Substitutions in a nanobody directed at an archaeal NTP transferase domain-containing protein

Target sequence: MLGIVMAGGRSSRMGFEKQLINFGGLTLLDIACNAIMDAGLTCLVAVSKNAPKTMEYAISRYNCIITPGNGYSMDVSFILNLVGSPLITVPSDLPFIKKDHVLSMMRNFTGKSMAGVLLRDGKIVYTGINIVSNSIFDHLYFFEDYSLSLNLNTVKDLEILMKSI

Starting nanobody sequence: QVQLQESGGGLVQPGGSLRLSCTASESIFPITAMGWYRQISGKERELVARIRFGDGRTDYSDSVKGRFTITRDNTKNTVYLQMNSLKRGDTAVYYCNAKGRSGPFYLSIWGQGTQVTVSS

Structure prediction before any mutation:
């Protein structure tokens, strides 16, 4: 199974590329890549012109695919057709993602596409950690580790995170 | 899956020569360029030599021009780096890189690295 770090997204809300924020001595991109590689998977970083500094950083350090940046579904569908199924995809904005999250998804994979989620305040929250084997899925894997609920989407999220470390 | 097989590193004295080899798996398709970068301890990876598959054009860093030669085996996805007149400053891990293009997508794959040590 190939692991894909989705790192081509624009960070327009923050005014800078959140993939390169340092957390605990590593960029968020590095943390995501480590989660995949520590799980024993080959890692491929998906980058785009929407995040040019992230692209420059990743190309010199990781196996990369440069995509048009047309959104998750379109880019993943093309990657799936190019390199085959199944894929595990992870976002580049989860500071607490670890190999155990990747491994638990893999152990629970039944051959159908599966979304990793949390149940928070009675609502399903999508983590962005997904196994993709086709274009259709409605399988959910419920994570018990709520550290995955912390992601960096705004300047306020960054301020809260900095206070909690 | 896409993989690179590297060989040819080792220990050599100043003024000596080494030849590196890199083969890309058949699943890298289509390959548009291959080459080597090197990482000197404590520094970022830097281009050493690259060959484009379409027209055979080569690029060399200034620090190796005239001493290193990259060549391609046209019957395989294999490139060779002939390194002559080696200096202590050439000591590094040498990484093969393969670049491919599929439609609007661009692929860049790295080898595991090959140690080259120039020491007396």
């Amino acid at each position: 199974m190939l692991g894909i770090v989705m790192a081509g997204g624009r960070s327009s809300r923050m005014g800078f590329e959140k993939q390169l924020i340092n957390f605990g001595g590593l960029t968020l991109l590095d943390i995501a890549c480590n989660a995949i590689m520590d799980a024993g998977l080959t890692c491929l970083v998906a980058v785009s012109k929407n995040a040019p500094k992230t692209m420059e950083y990743a190309i010199s350090r990781y196996n990369c695919i440069i995509t048009p940046g047309n959104g998750y579904s379109m880019d993943v569908s093309f990657i799936l057709n190019l390199v085959g199924s199944p894929l595990i995809t992870v976002p580049s904005d989860l500071p607490f993602i670890k190999k155990d999250h990747v491994l638990s998804m893999m152990r629970n994979f039944t051959g159908k596409s599966m979304a990793g989620v949390l149940l928070r305040d009675g609502k399903i929250v999508y983590t962005g950690i997904n196994i993709v084997s086709n274009s259709i899925f409605d399988h959910l894997y419920f994570f018990e580790d709520y550290s995955l609920s912390l992601n960096l989407n705004t300047v306020k999220d960054l301020e809260i995170l900095m206070k909690s470390i | 899956q896409v993989q690179l097989q590297e060989s040819g590193g080792g220990l050599v004295q100043p003024g000596g020569s080494l030849r590196l080899s890199c083969t890309a798996s058949e699943s890298i398709f289509p390959i548009t360029a291959m080459g080597w970068y090197r990482q000197i301890s404590g520094k970022e990876r830097e281009l050493v030599a690259r060959i484009r598959f379409g027209d055979g054009r080569t690029d060399y860093s200034d620090s190796v021009k005239g001493r290193f030669t990259i060549t391609r085996d046209n019957t395989k996805n294999t490139v060779y780096l002939q390194m002559n007149s080696l200096k202590r400053g050439d000591t590094a891990v040498y990484y093969c890189n393969a670049k491919g293009r599929s439609g609007p997508f661009y692929l860049s794959i790295w080898g595991q690295g090959t140690q080259v040590t120039v020491s007396s």

The site comprised a target strand, Cys64 to Thr67, its flanking loops, and helical residues including Ile59, Phe78 and Leu82. The binder's CDR3 lay along the strand, with backbone hydrogen bonds from Tyr106 to target Ile66 and from Ser108 to target Cys64. Binder framework residue Trp110 hydrogen-bonded to target Ile59, Tyr62 and Asn63. Numbering is sequential along each chain, rather than by an antibody scheme. All structures and binding effects were computed, and none was measured.

With p.Phe105Ile/p.Tyr106Glu in CDR3, the binder was predicted to bind far more loosely than the starting design, which was retained. Phe105 had rested against target Ile65, Thr67, Pro68 and Phe78, a surface that the smaller isoleucine might cover poorly. The variant could not be placed reliably, so its contacts were unknown.

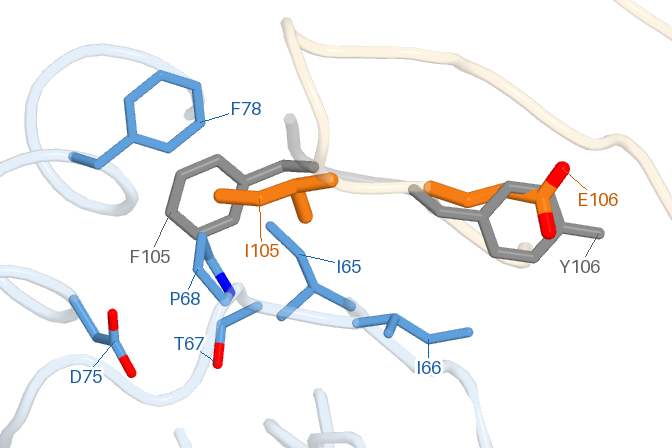
p.Phe105Ile/p.Tyr106Glu overlaid on the earlier pose near target Ile66 and Phe78, with old side chains gray, new ones orange and target residues blue. These views use one predicted model apiece and draw its polar contacts as dashes; the description keeps to bonds found in a majority of the models.

The p.Tyr106Glu/p.Leu107Met variant's predicted affinity increased, and it became the current lead. Glu106 kept the backbone bond and packing with target Ile66, while Met107, like leucine, contacted target Ile65. In CDR1, Phe29 gained contacts with target Ile65 and Leu82. Glutamate was thus tolerated at 106, pointing to Ile105 as the likelier cause of the preceding loss.

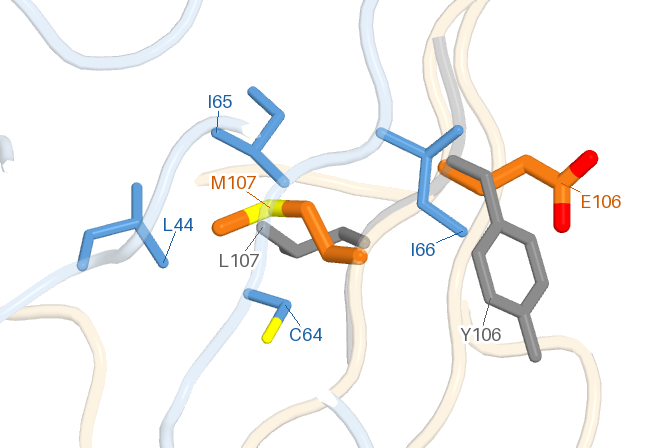
p.Tyr106Glu/p.Leu107Met with target Leu44, Ile65 and Ile66.

The change p.Ile28Leu/p.Lys99Arg/p.Phe105Leu greatly loosened the modelled hold on the target and was discarded. No dependable pose emerged. In the current lead, CDR1 residue Ile28 had contacted target Val83, and CDR3 residue Lys99 had grazed target Ile59. Removal of the broadly engaged ring at 105 was again a plausible cause.

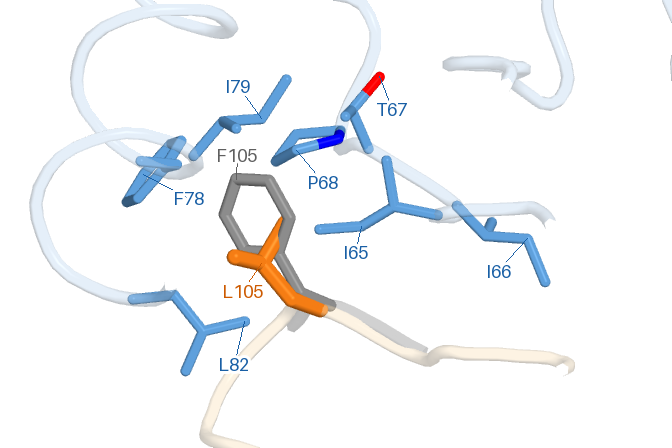
p.Phe105Leu with target Ile65, Pro68, Phe78 and Leu82.

For p.Phe105Tyr/p.Ser108Leu, computed affinity rose relative to the current lead, and both substitutions were carried forward. Tyr105 kept the ring's contacts apart from target Leu82 and added a hydrogen bond to target Asp75, a natural partner for its hydroxyl. Leu108 preserved the backbone bond to target Cys64 and added nonpolar contact with target Ile66. These gains apparently outweighed the loss of the Ile28 contact with target Val83 and of a salt bridge between binder Glu44 and target Arg61.

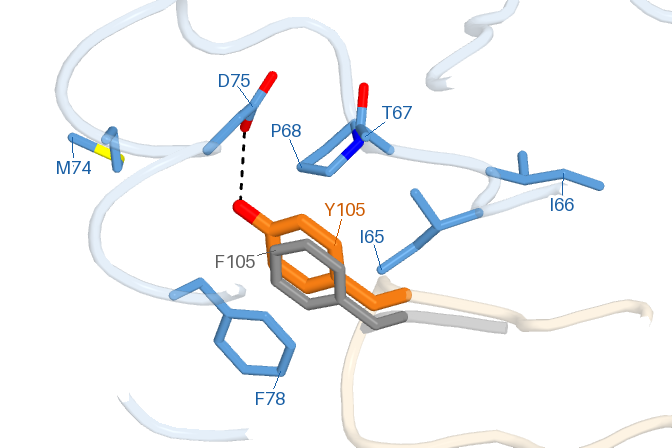
p.Phe105Tyr with target Ile65, Pro68, Asp75 and Phe78.

The variant p.Pro104Arg/p.Glu106Gln/p.Leu108Thr was a large predicted impairment and was dropped, its position on the target unresolved. It replaced the proline adjoining target Pro68 with a long cationic side chain and altered both residues flanking target Ile66. Their separate effects could not be distinguished.

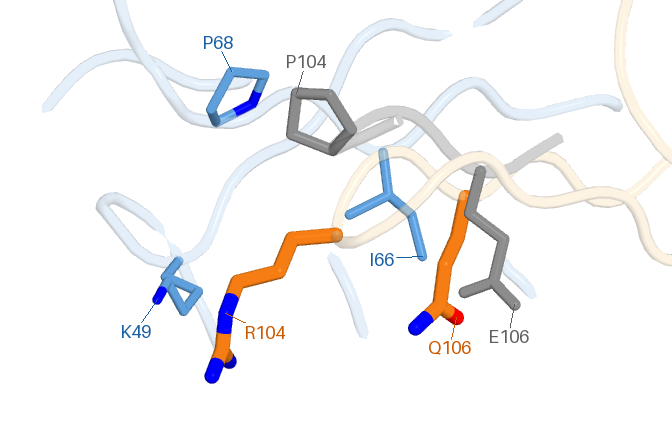
p.Pro104Arg/p.Glu106Gln superimposed on the earlier pose, with target Lys49, Ile66 and Pro68.

Once p.Tyr105Gly/p.Leu108Val was introduced, modelled binding was much weaker, with no trustworthy complex, and the current lead stood. Glycine could supply neither the ring's packing nor its hydrogen bond to target Asp75. Valine also shortened the side chain that had reached target Ile66.

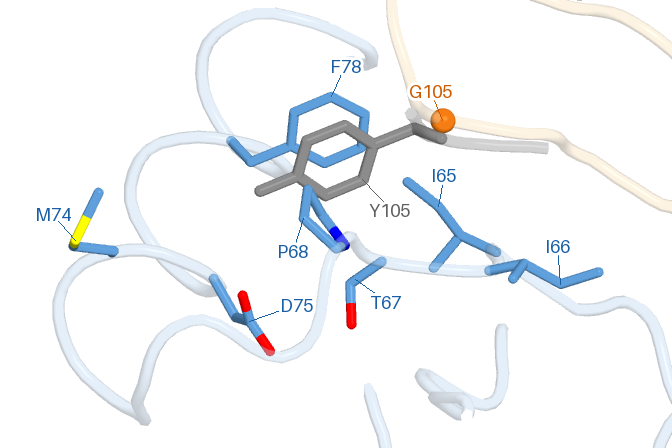
p.Tyr105Gly with target Ile65, Pro68, Asp75 and Phe78.

The expected affinity of p.Pro104Gly/p.Ile109Phe fell sharply, and neither substitution was kept. Pro104 had contacted target Pro68, and Ile109 target Asn63. Glycine may have made the loop too flexible, or phenylalanine may have crowded the end of the strand, but the pose was too uncertain to tell.

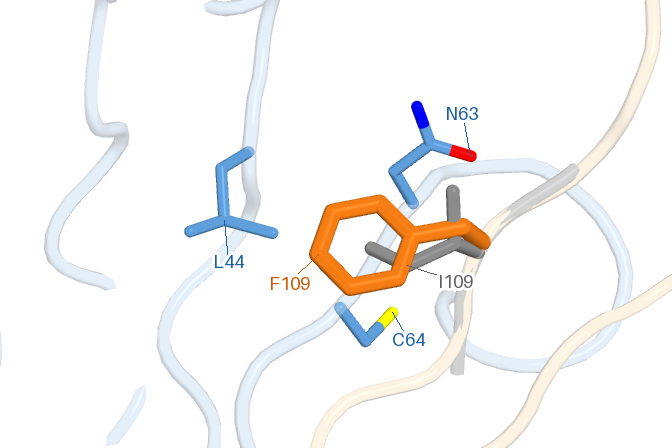
p.Ile109Phe with target Leu44, Asn63 and Cys64.

The change p.Pro104Ala/p.Tyr105Ile/p.Met107Leu left the predicted hold far looser and was rejected. Ala104 only brushed target Ile66 and Pro68. Ile105 retained target Ile65 and Phe78 but lost Thr67, Pro68 and Asp75, while Leu107 contacted target Leu44, as Met107 did in the current lead. Binder Phe29 lost target Ile65. The salt bridge from binder Glu44 to target Arg61 returned, evidently without compensating.

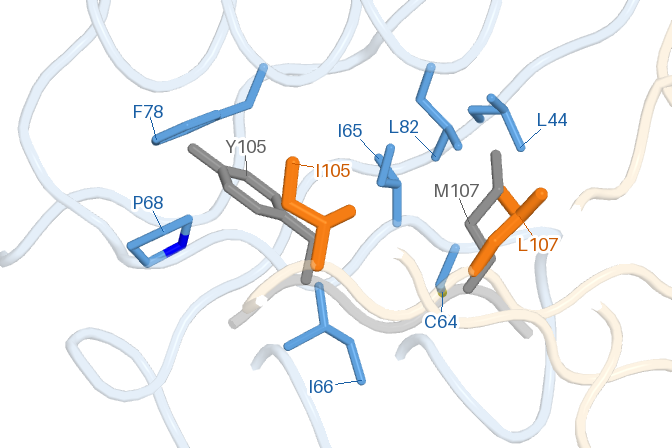
p.Tyr105Ile/p.Met107Leu with target Leu44, Ile65, Pro68 and Phe78.

For p.Phe29Leu/p.Ser102Gly/p.Ile109Ala, computed affinity was far below that of the current lead, which remained in place. Phe29 had covered target Ile65, Phe78 and Leu82, Ser102 had lightly touched target Phe78, and Ile109 had met target Asn63. Every side chain became smaller, so lost packing was a reasonable explanation, although no reliable pose was available to check it.

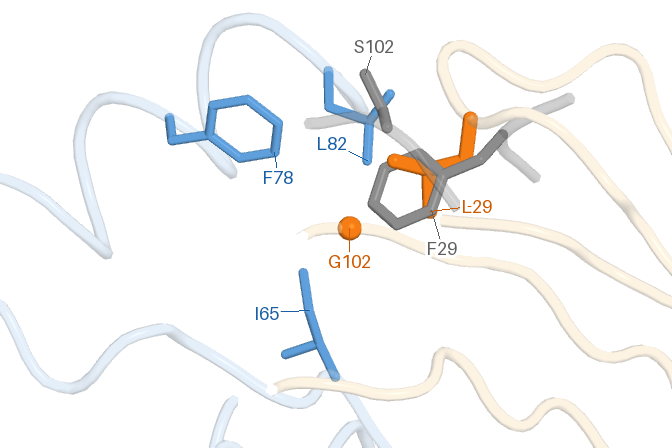
p.Phe29Leu/p.Ser102Gly overlaid on the earlier pose, with target Ile65, Phe78 and Leu82.

The variant p.Pro104Leu/p.Tyr105Ile was predicted to impair binding and was set aside. Leu104 gave up target Pro68 for marginal contact with Ile66, and binder Phe29 lost target Ile65. Ile105 contacted target Ile65, Phe78 and Leu82 but not Thr67, Pro68 or Asp75. An aliphatic side chain here seemed able to serve only part of the surface spanned by tyrosine.

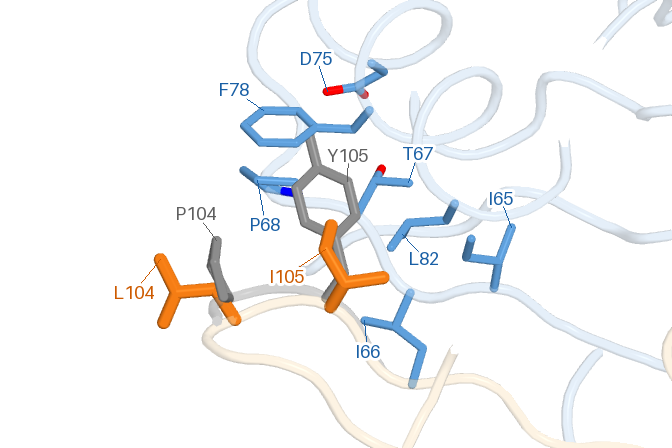
p.Pro104Leu/p.Tyr105Ile with target Ile65, Pro68, Asp75 and Phe78.

With p.Ser27Gly/p.Phe29Tyr/p.Tyr105Phe/p.Met107Phe, the binder was expected to bind far less tightly, and the current lead was unchanged. The variant removed the hydroxyl bonded to target Asp75 and added one to Phe29, which had occupied a nonpolar patch. Ser27 had only skimmed target Leu82 and Val83, and Met107 had contacted target Leu44. Without a credible complex, no single substitution could be blamed.

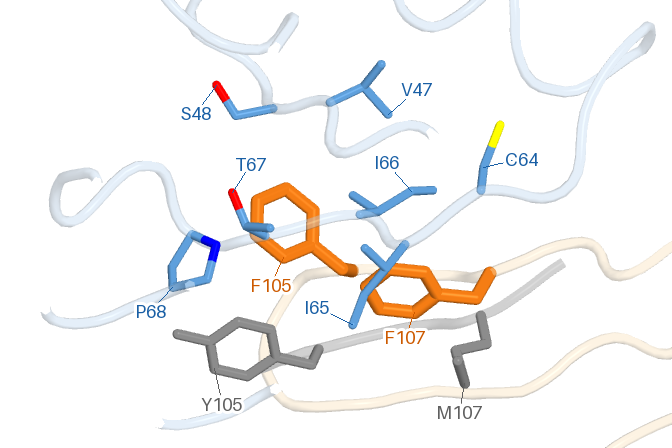
p.Tyr105Phe/p.Met107Phe superimposed on the earlier pose, with target Ile65, Ile66 and Pro68.

The p.Ser102Leu/p.Gly103Glu/p.Pro104Glu/p.Met107Phe variant gained predicted affinity and became the current lead. Leu102 turned a glancing contact into packing against target Phe78 and Leu82. Glu103 reached target Phe78, where glycine had made no stable contact, and Glu104 maintained the contact with target Pro68. Phe107 exchanged target Leu44 for Ile65 and Leu82, both of which binder Phe29 relinquished, while binder Ile28 gained target Leu82. Fuller coverage of this hydrophobic patch by CDR3 probably contributed, although no substitution was isolated.

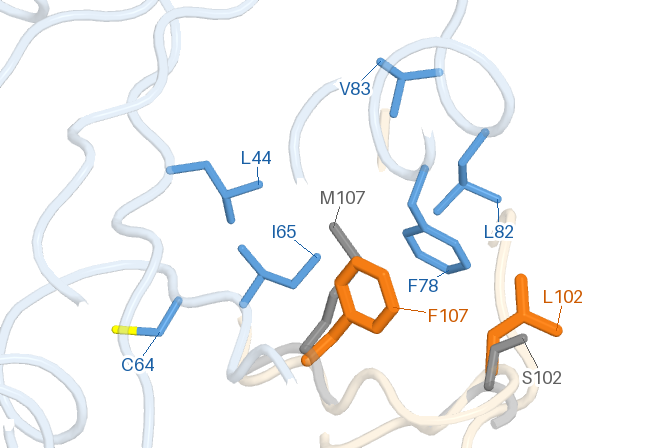
p.Ser102Leu/p.Met107Phe with target Ile65, Phe78 and Leu82.

The change p.Ile28Tyr/p.Glu103Leu/p.Leu108Ser/p.Ile109Tyr greatly weakened the computed hold and was not adopted. Its placement was uncertain. Serine removed the nonpolar side chain beside target Ile66, leucine replaced the glutamate against target Phe78, and the bulky tyrosines may have fitted poorly at target Leu82 and Asn63.

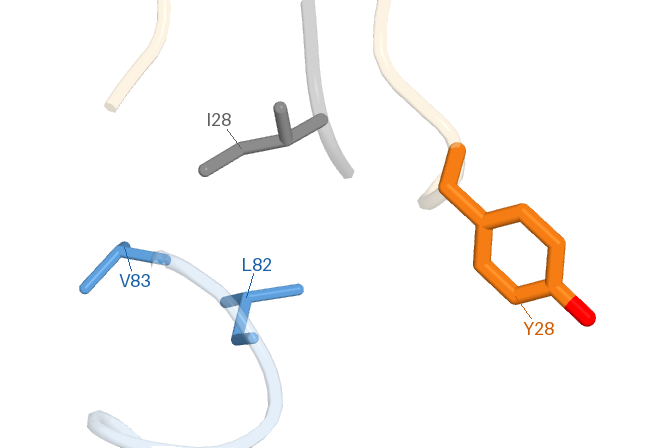
p.Ile28Tyr overlaid on the earlier pose, with target Leu82 and Val83.

For p.Glu103Val/p.Glu104Ile/p.Tyr105Leu, modelled affinity dropped far below that of the current lead, which was kept. No well-defined complex was obtained. The glutamates at target Phe78 and Pro68 were replaced along with the tyrosine bonded to target Asp75. Added hydrophobicity evidently did not suffice, consistent with the earlier aliphatic substitutions at 105.

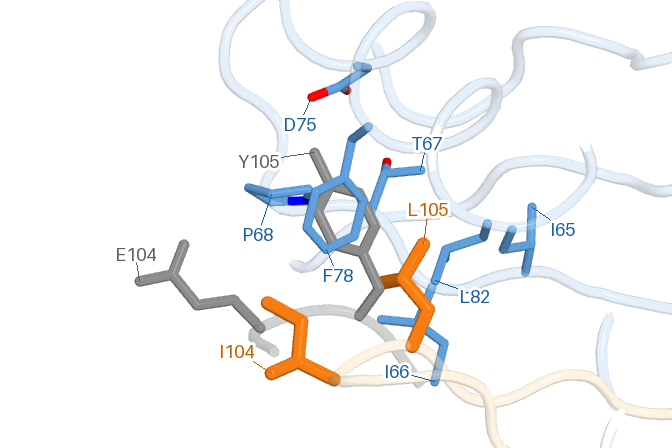
p.Glu104Ile/p.Tyr105Leu with target Pro68, Asp75 and Phe78.

The variant p.Ile28Leu/p.Glu104Asp/p.Leu108Ile was a predicted improvement and became the current lead. Leu28 added target Val83 to the existing Leu82 contact, and the shorter Asp104 still met target Pro68. Ile108 kept the backbone bond to target Cys64 while its side chain moved from target Ile66 to Ile59. The gain may have reflected a closer nonpolar fit to the helices, and it suggested that Leu28 had not driven the earlier loss alongside Arg99 and Leu105.

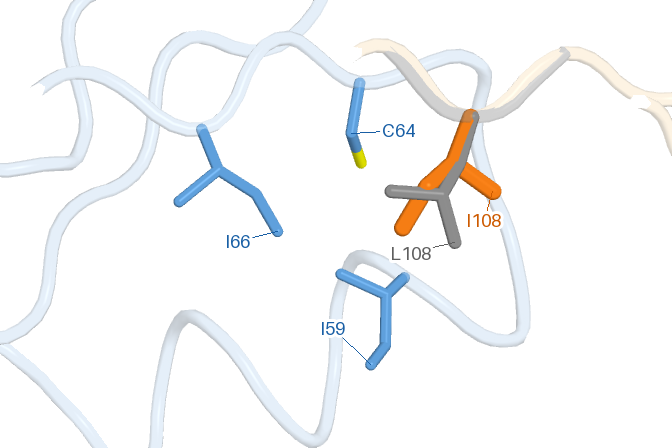
p.Leu108Ile with target Ile59, Cys64 and Ile66.

Once p.Leu28Ile/p.Leu102Phe/p.Tyr105Phe/p.Glu106Phe was introduced, predicted binding was far looser, and the variant was discarded. Phe105 kept the other ring contacts but lost target Asp75. Ile28 lost target Val83, and the unchanged binder residues Asp104 and Phe107 lost target Pro68 and Phe78, respectively. Phe106 preserved the interactions with target Ile66, and Phe102 reached target Leu82 as well as Phe78. The missing hydrogen bond probably mattered, but could not be separated from the other losses.

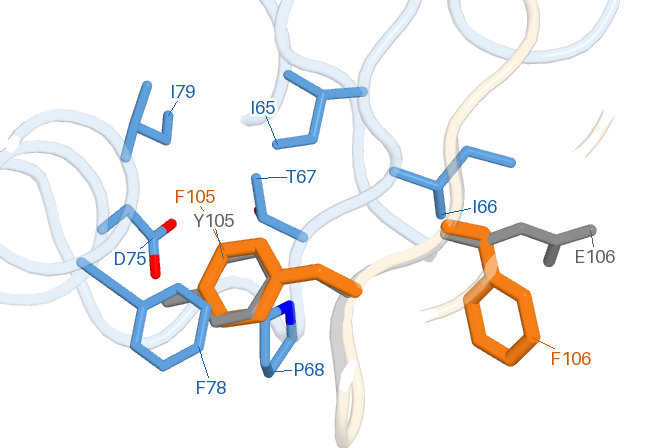
p.Tyr105Phe/p.Glu106Phe with target Ile66, Pro68, Asp75 and Phe78.

The p.Glu106Ser/p.Phe107Lys/p.Ile108Leu variant's computed affinity decreased steeply, and it was rejected with no reliable pose. Lysine put a charge where phenylalanine had covered target Ile65, Phe78 and Leu82, a likely mismatch. Serine shortened the side chain against target Ile66, whereas leucine at 108 had been accommodated in earlier leads.

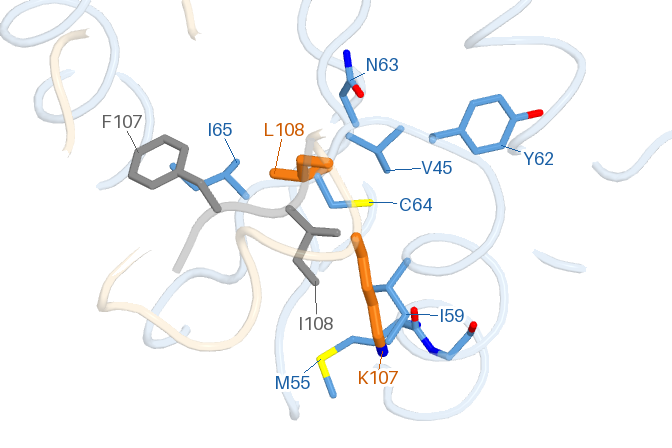
p.Phe107Lys/p.Ile108Leu superimposed on the earlier pose, with target Ile59, Cys64 and Ile65.

The best design overall carried p.Ile28Leu/p.Ser102Leu/p.Gly103Glu/p.Pro104Asp/p.Phe105Tyr/p.Tyr106Glu/p.Leu107Phe/p.Ser108Ile relative to the start. It was predicted to bind far better, with a confidently modelled interface.

Final nanobody sequence: QVQLQESGGGLVQPGGSLRLSCTASESLFPITAMGWYRQISGKERELVARIRFGDGRTDYSDSVKGRFTITRDNTKNTVYLQMNSLKRGDTAVYYCNAKGRLEDYEFIIWGQGTQVTVSS

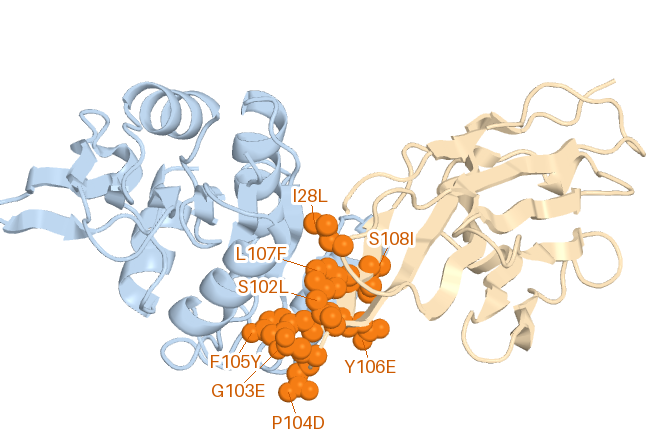
The final complex, with the target pale blue, the binder pale orange and side chains differing from the start as orange spheres.

Overall, the predictions favored a CDR3 paired with the target strand through backbone bonds from binder positions 106 and 108, with Ile109 and Trp110 holding the region around target Asn63. They favored tyrosine at 105, its ring spanning target Ile65, Thr67, Pro68 and Phe78 and its hydroxyl within reach of Asp75. Nonpolar side chains suited the adjacent surfaces: binder Leu102 and Phe107 at the patch around target Phe78, Leu28 at target Leu82 and Val83, and Ile108 at target Ile59. Acidic residues were accommodated at 103, 104 and 106, although none formed a recognized salt bridge. The predictions argued most consistently against aliphatic residues or glycine at 105. Lysine at 107, a return to small side chains at 108 and replacement of Ile109 were also disfavored, with less certainty, since each was tested only alongside other substitutions.